Target, a DNA-packaging protein from Bacillaceae: MIPVVEHVKQFLRIDGSEDDMLLTSLIAAAKEYVKNATGLTVDEENELQILAVTMLVTHWYENREPLGQANMLEFSLNSIFLQLSYCYPPPPDPVDI

Starting design, a 63-residue minibinder: SYLEIALERLKREAKEAVEEWMEAGKNGESEGIITFKFYKLLSLVLSAINLEHYVKEYKAANQ

Predicted structure:
Amino acid sequence: MIPVVEHVKQFLRIDGSEDDMLLTSLIAAAKEYVKNATGLTVDEENELQILAVTMLVTHWYENREPLGQANMLEFSLNSIFLQLSYCYPPPPDPVDI
Amino acid sequence: SYLEIALERLKREAKEAVEEWMEAGKNGESEGIITFKFYKLLSLVLSAINLEHYVKEYKAANQ
């Protein structure tokens, strides 16, 4: 498995390994969030899906509190994702192309 | 195809918007502005993910 933790650490410019367990937990939570928001299981070879995971982990990491409080941030993001799902463009009409 | 061109444009815009969000943090913009940019830019990335999936499904169904 490609270590997504290393990708996230490069994105955040993190040097050490002392936060690796936290980052691994945040990555798992972010993957679940993207799955819930898009209906798609995160594919670690998909650059956009990994970018979304990385953005979520970055946001949570920079605003981190004890791990139990991460669920409150997840609640807020889930509400925003739901609203964006309603704004997702309808399937393109092939005839209009 | 036209769908593939639209997808590539949306992917580029999403990645550029993420970079702008990161630059805002480095430039010391307010926490509120950075958080607003985060949520707005995240929505662009999620929209790109959904469009990418739709294009794949459309191409498979119309082979």

The site was a largely helical surface with a hydrophobic centre, including L48, A52, M55 and L56, and polar residues such as R13 and N46 around it. The binder laid two helices across it, presenting V18, W21 and M22 from the first and F38, L42, V45 and I49 from the second. All structures and binding outcomes described here were computed, not measured.

## Mutant 1: W21→H

Against the starting design, W21→H tied on predicted affinity. Tryptophan on helix 1 had rested against the target's M55 and T58, whereas the smaller histidine found no lasting partner. The contacts did not explain why this loss was tolerated, and W21 stayed.

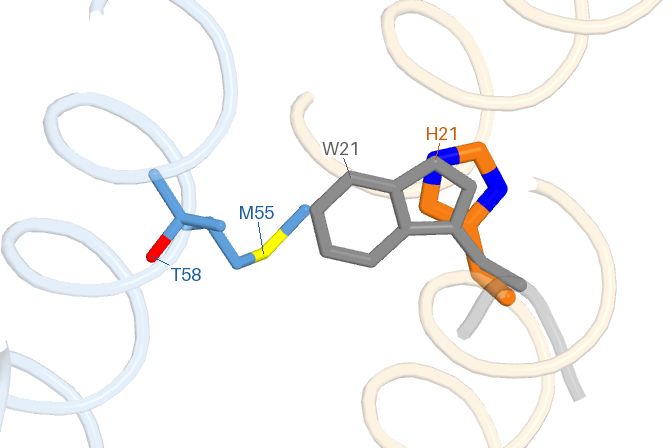
W21→H beside target M55 and T58, with the old side chain gray, the new one orange and target residues blue. These views use one predicted model apiece and draw its polar contacts as dashes; the text follows the consensus of the predictions, so the two can differ.

## Mutant 2: K26→E/E31→K

The verdict on K26→E/E31→K was improved predicted binding, and it became the running best. K26 on helix 1 had held a positive charge near the target's R13; glutamate removed that pairing and grazed target N63. On helix 2, the previously unengaged position 31 now brushed target E65. Relief of repulsion was a plausible cause, although neither swap was tested alone.

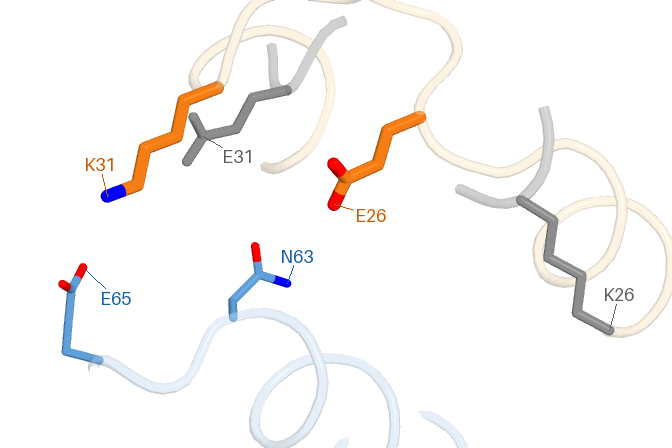
K26→E/E31→K with target N63 and E65, the old binder overlaid on the new pose.

## Mutant 3: G25→K

G25→K greatly improved predicted affinity and was carried forward. Glycine on helix 1 had offered the target nothing, whereas lysine lay against target E62 and formed a salt bridge with it. The binder shifted, bringing W21 onto target F11 and V45 onto target L51, while V18 left target M55 and M22 left target T58. The new charge pair probably drove the gain, perhaps helped by lysine's greater preference for a helix.

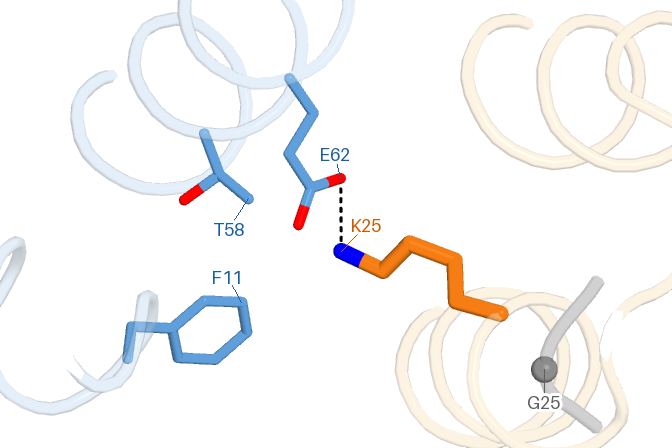
G25→K with target F11, T58 and E62, the old binder overlaid on the new pose.

## Mutant 4: E26→A/E52→R

Introducing E26→A/E52→R gave far looser predicted binding. In the running best, E26 formed a salt bridge with target R13, while E52 on helix 2 hydrogen-bonded to target N46 and leaned on target L48. The mutant could not be placed reliably, so its contacts were unknown and the damage could not be divided between the swaps.

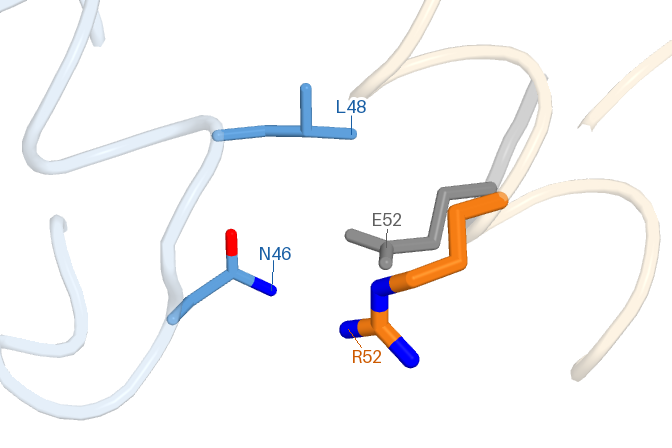
E52→R with target N46 and L48, the mutant overlaid on the earlier pose.

## Mutant 5: T35→D

Judged against the running best, T35→D made no appreciable difference to modelled binding. Threonine on helix 2 had sat against target H59, which aspartate only skimmed. That contact apparently mattered little, and the swap was not kept.

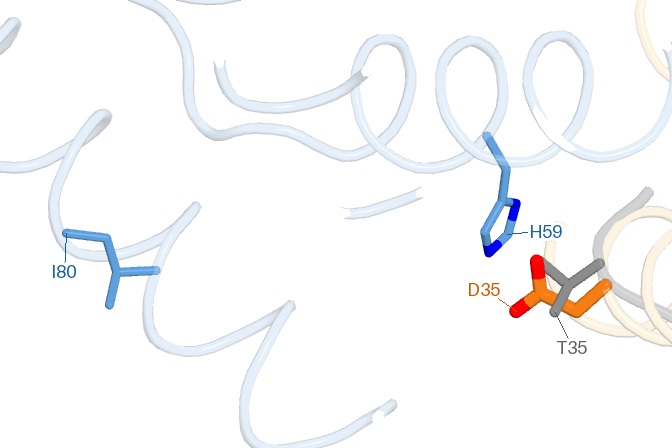
T35→D with target H59 and I80.

## Mutant 6: E26→Y/Y54→R

Against the running best, E26→Y/Y54→R tied on computed affinity. Tyrosine at 26 gave up the salt bridge to target R13, and position 54 on helix 2 had no stable contact before or after. The bridge therefore seemed dispensable; avoiding a positive charge at 26 may have mattered more.

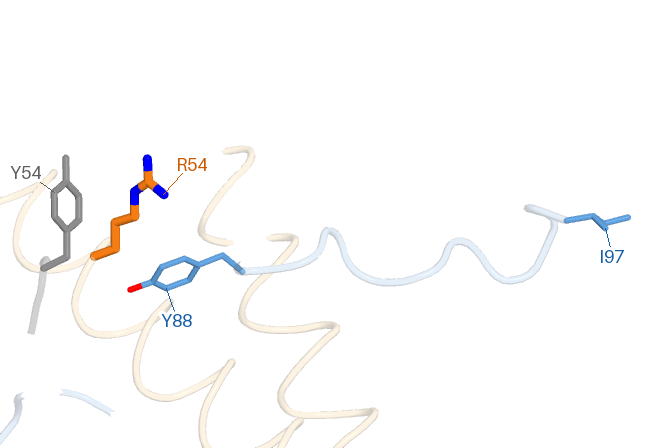
Y54→R with target Y88 and I97.

## Mutant 7: E52→G

The result of E52→G was poorer predicted binding. Glycine lost both the hydrogen bond to target N46 and the packing against target L48, and may also have loosened helix 2. Since position 26 had tolerated losing its charge, this suggested that E52→R had been the more harmful swap in mutant 4.

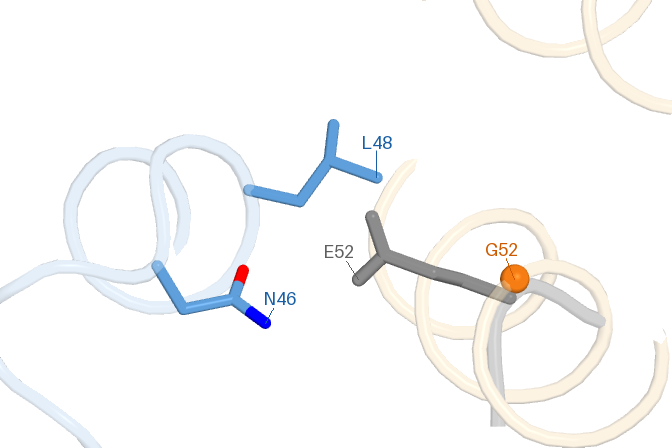
E52→G with target N46 and L48.

## Mutant 8: W21→M/Y39→V

W21→M/Y39→V weakened predicted affinity. Tryptophan had spanned the target's F11, M55 and T58, but methionine scarcely reached M55. Valine at 39 on helix 2 met target F81, where tyrosine had held no steady contact. Meanwhile, the binder's L42 and V45 came off target M55, and V18 off target L51. Thinner central packing could explain the loss, but the earlier tie with histidine cautioned against blaming position 21 alone.

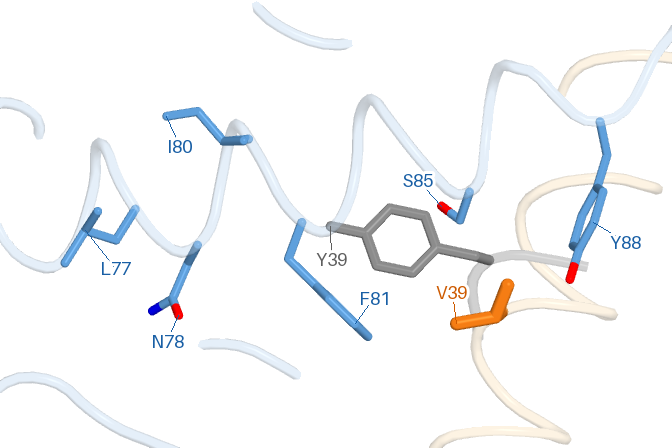
Y39→V with nearby target residues, including L77, N78 and F81.

## Mutant 9: V18→T/F38→H

With V18→T/F38→H introduced, modelled binding was far looser. Threonine lost valine's contact with target L51. Histidine kept phenylalanine's contacts with target M55 and H59 and added a hydrogen bond to the M55 backbone, but no longer reached target L56. Both swaps put polar groups into a hydrophobic patch, where the cost of shedding water probably went unpaid. Their separate shares were unknown.

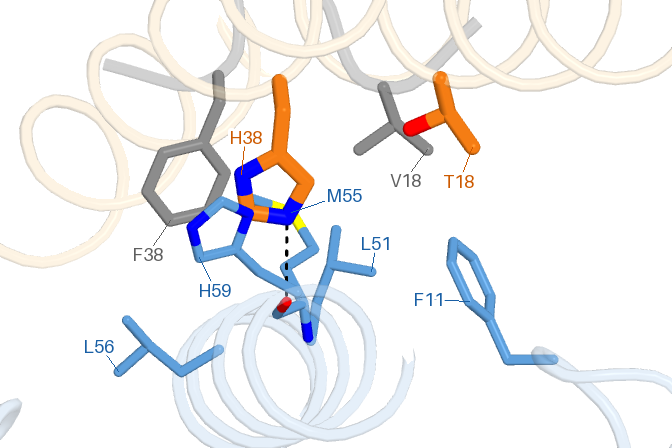
V18→T/F38→H with target F11, L51, M55, L56 and H59.

## Mutant 10: S43→F

Judged against the running best, S43→F left predicted binding about the same. Serine on helix 2 had been unengaged, while phenylalanine lay against target F81 and S85, and the binder's Y39 reached target N78. The added contact brought no evident benefit, so serine stayed.

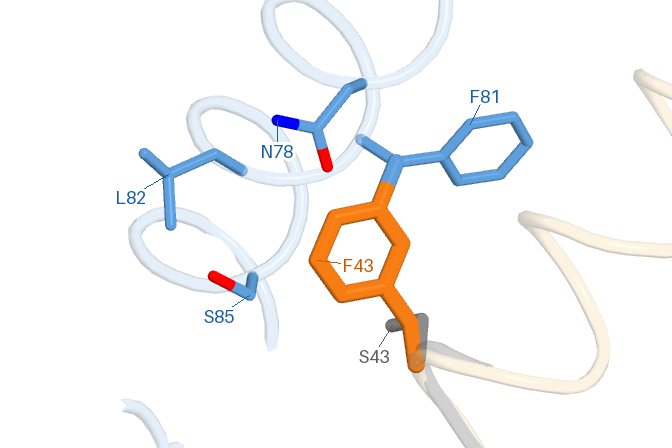
S43→F with target N78, F81, L82 and S85, the old binder overlaid on the new pose.

## Mutant 11: L41→A

Against the running best, L41→A won on predicted affinity and took its place. Leucine on helix 2 had pressed against target M55, which alanine only brushed. In the shifted pose, the binder's L10, V18 and F36 gained contacts with target Y88, M55 and L77 respectively, although L42 left M55. Removing bulk seemed to let the helices settle more favorably across the site.

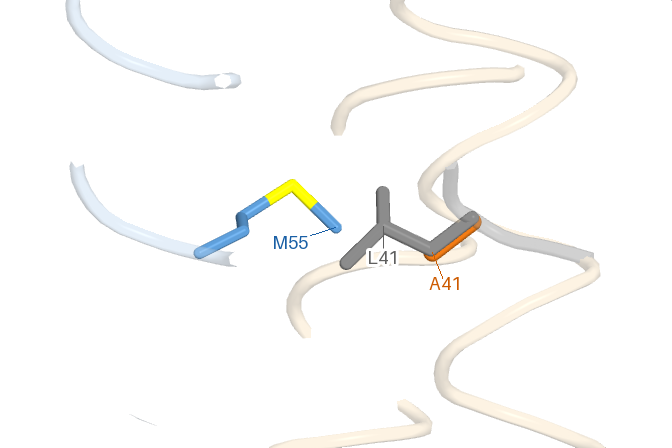
L41→A with target M55, the old binder overlaid on the new pose.

## Mutant 12: K40→M

The verdict on K40→M was essentially unchanged predicted binding. Lysine on helix 2 had lain against target F81, but methionine found no lasting partner. The binder's L10 lost target Y88 and F36 lost target L77 and F81, while N50 gained target T38. The tie suggested that these outlying contacts were not essential.

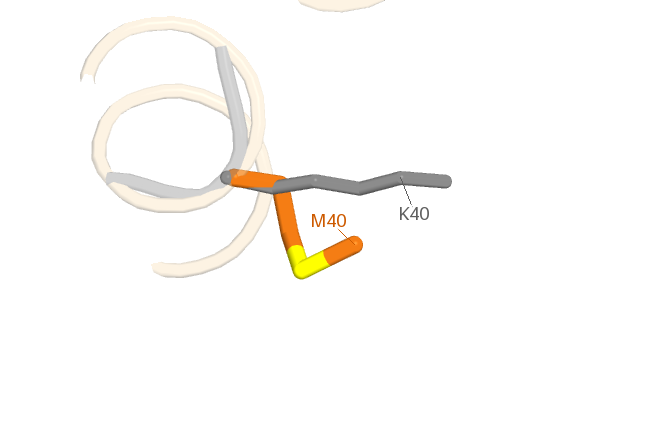
K40→M, the old binder overlaid on the new pose, with no target residue near enough to draw.

## Mutant 13: K31→R/Y54→A

K31→R/Y54→A left computed affinity about where it was. Position 31 exchanged packing against target A70 for a hydrogen bond to target N63. Y54, which by now rested on the target's loop residues P91 and P92, lost both on becoming alanine, and the binder's L10 and F36 again disengaged. The changes were either minor or offset one another.

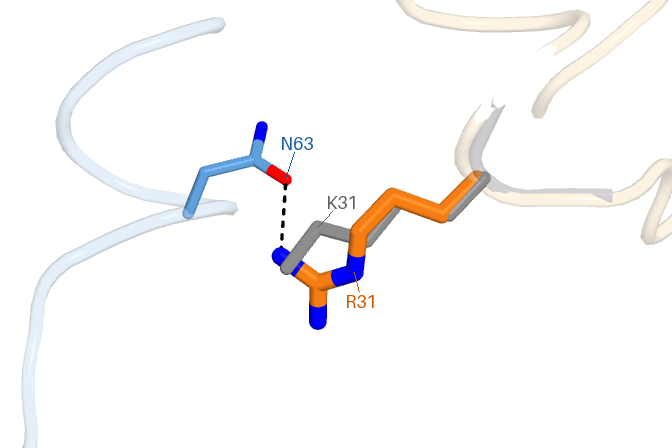
K31→R with target N63, the old binder overlaid on the new pose.

## Mutant 14: A48→F

Introducing A48→F gave looser predicted binding. Both side chains reached from helix 2 to the target's L48, but with phenylalanine the binder's K11 lost its own contact with that leucine. L10 and F36 also left target Y88 and L77, while N50 gained target T38. The ring was probably too bulky for a close approach that alanine allowed.

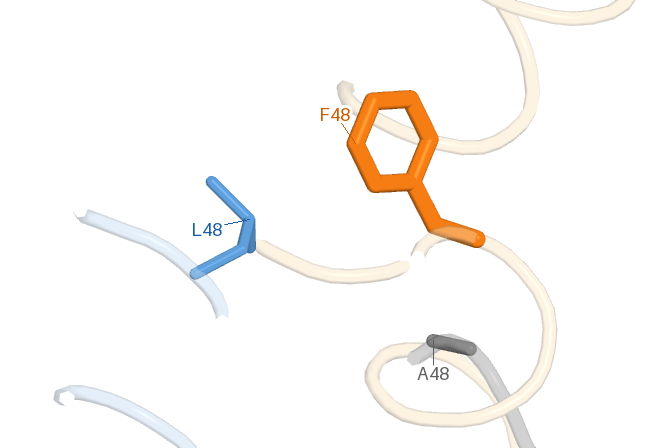
A48→F with target L48.

## Mutant 15: Y39→F/L51→A

Judged against the running best, Y39→F/L51→A conferred no clear change in modelled binding. Y39 had by now acquired a hydrogen bond to target E74, and it lay against target E74, L77, N78 and F81. Phenylalanine, lacking the hydroxyl, kept only N78 and F81. Alanine at 51 on helix 2 gave up leucine's contact with target P89. Neither the hydroxyl nor that loop contact appeared necessary.

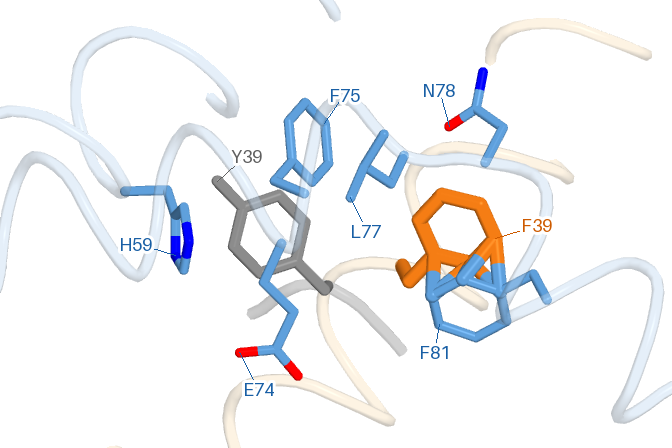
Y39→F with nearby target residues, including E74, L77, N78 and F81.

## Mutant 16: E26→D

Against the running best, E26→D tied on predicted affinity. In this pose glutamate only grazed target R13, whereas the shorter aspartate formed a salt bridge with it. Some helix 2 contacts with target L77 and F81 were lost. Once again, the outcome did not track the presence of the bridge.

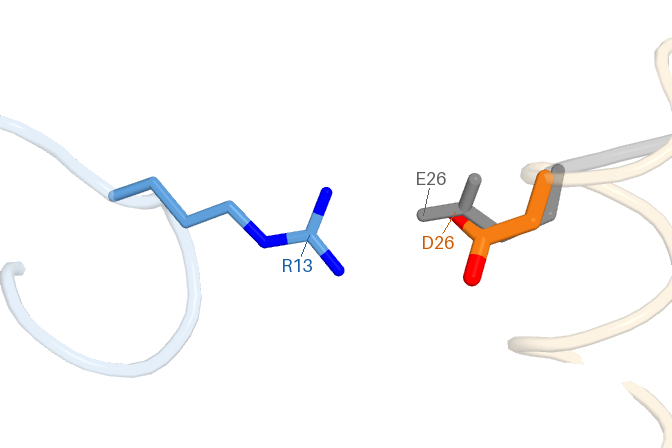
E26→D with target R13.

## Mutant 17: A41→G

The result of A41→G was much the same predicted binding. Both residues made only glancing contact with target M55, and the binder's L10 lost target Y88. This fitted the inference that position 41 mainly benefited from being small. Alanine was retained.

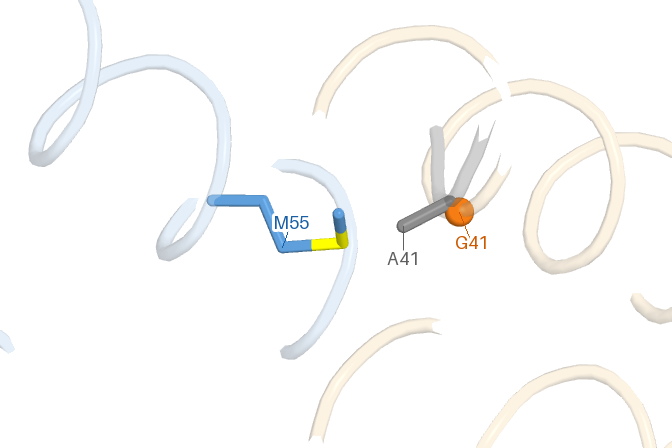
A41→G with target M55.

## Mutant 18: Y54→I

Y54→I left expected affinity essentially as it was. Isoleucine did not reproduce tyrosine's packing against target P91 and P92, and the binder's L10 and F36 lost contacts as the pose moved. Aromatic rings often pair well with proline, but here the pairing seemed to add little.

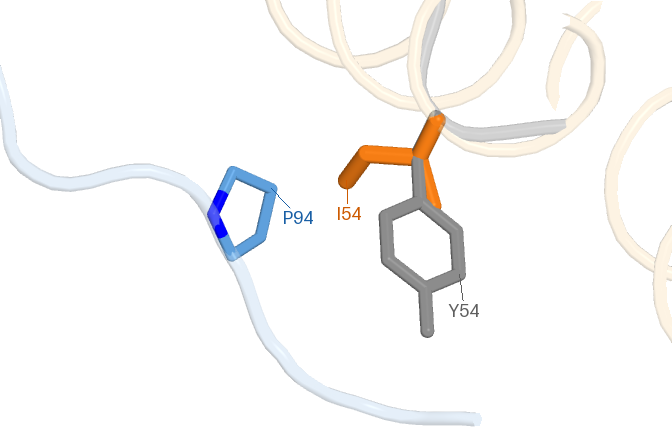
Y54→I with target P94, the old binder overlaid on the new pose.

## Mutant 19: Y54→A

With Y54→A introduced alone, predicted binding held steady. The contacts with target P91 and P92 disappeared, the binder's L10 and F36 again lost partners, and N50 met target T38. Position 54 evidently did not need a large side chain, and the running best was unchanged.

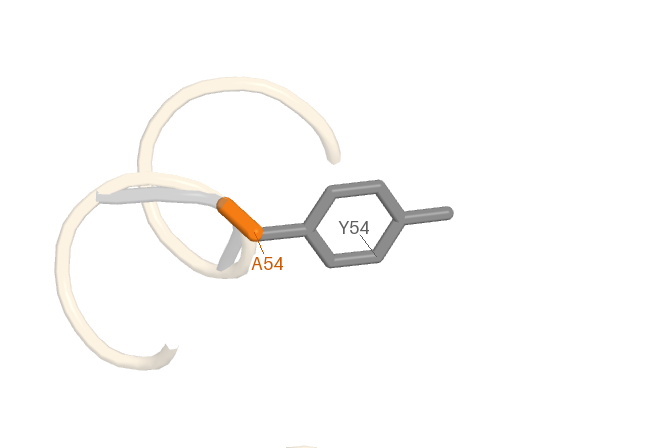
Y54→A, the old binder overlaid on the new pose, with no target residue near enough to draw.

## The overall best design

Mutant 11, carrying G25→K/K26→E/E31→K/L41→A, was the overall best: SYLEIALERLKREAKEAVEEWMEAKENGESKGIITFKFYKALSLVLSAINLEHYVKEYKAANQ

It was predicted to bind far better than the starting design, and its interface was modelled with confidence.

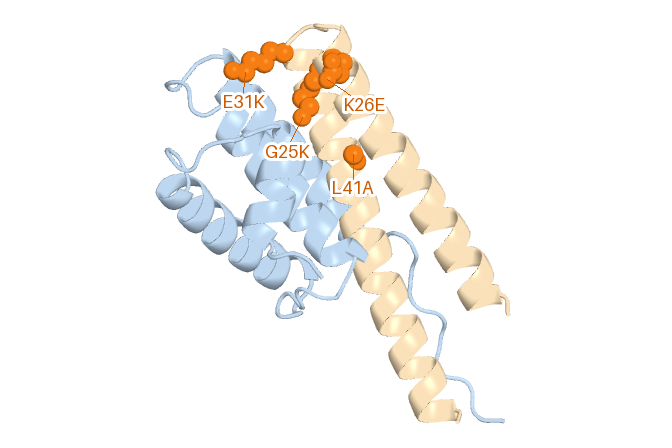
The whole final complex, with the target pale blue, the binder pale orange and side chains that differ from the start as orange spheres.

## What the target wanted from a binder

The predictions favored a hydrophobic centre flanked by polar anchors. The binder's V18, W21, F38, L42, V45 and I49 covered the target's surface around L48, A52, M55 and L56. Of these, 18 and 38 were best kept nonpolar, at least as a pair; 21 gave mixed evidence, and the rest were not varied. On one side, lysine at 25 paired with target E62, and on the other, glutamate at 52 engaged target N46. Small residues suited binder positions 41 and 48, and position 26 appeared to do best without a positive charge near target R13.

The changes to avoid were added polarity at 18 and 38 together, the combined swap W21→M/Y39→V, bulk at 41 or 48, and loss of glutamate at 52. Binder positions 35, 40, 43, 51 and 54 tolerated the swaps tried, and gaining or losing contacts there was a poor guide to predicted affinity.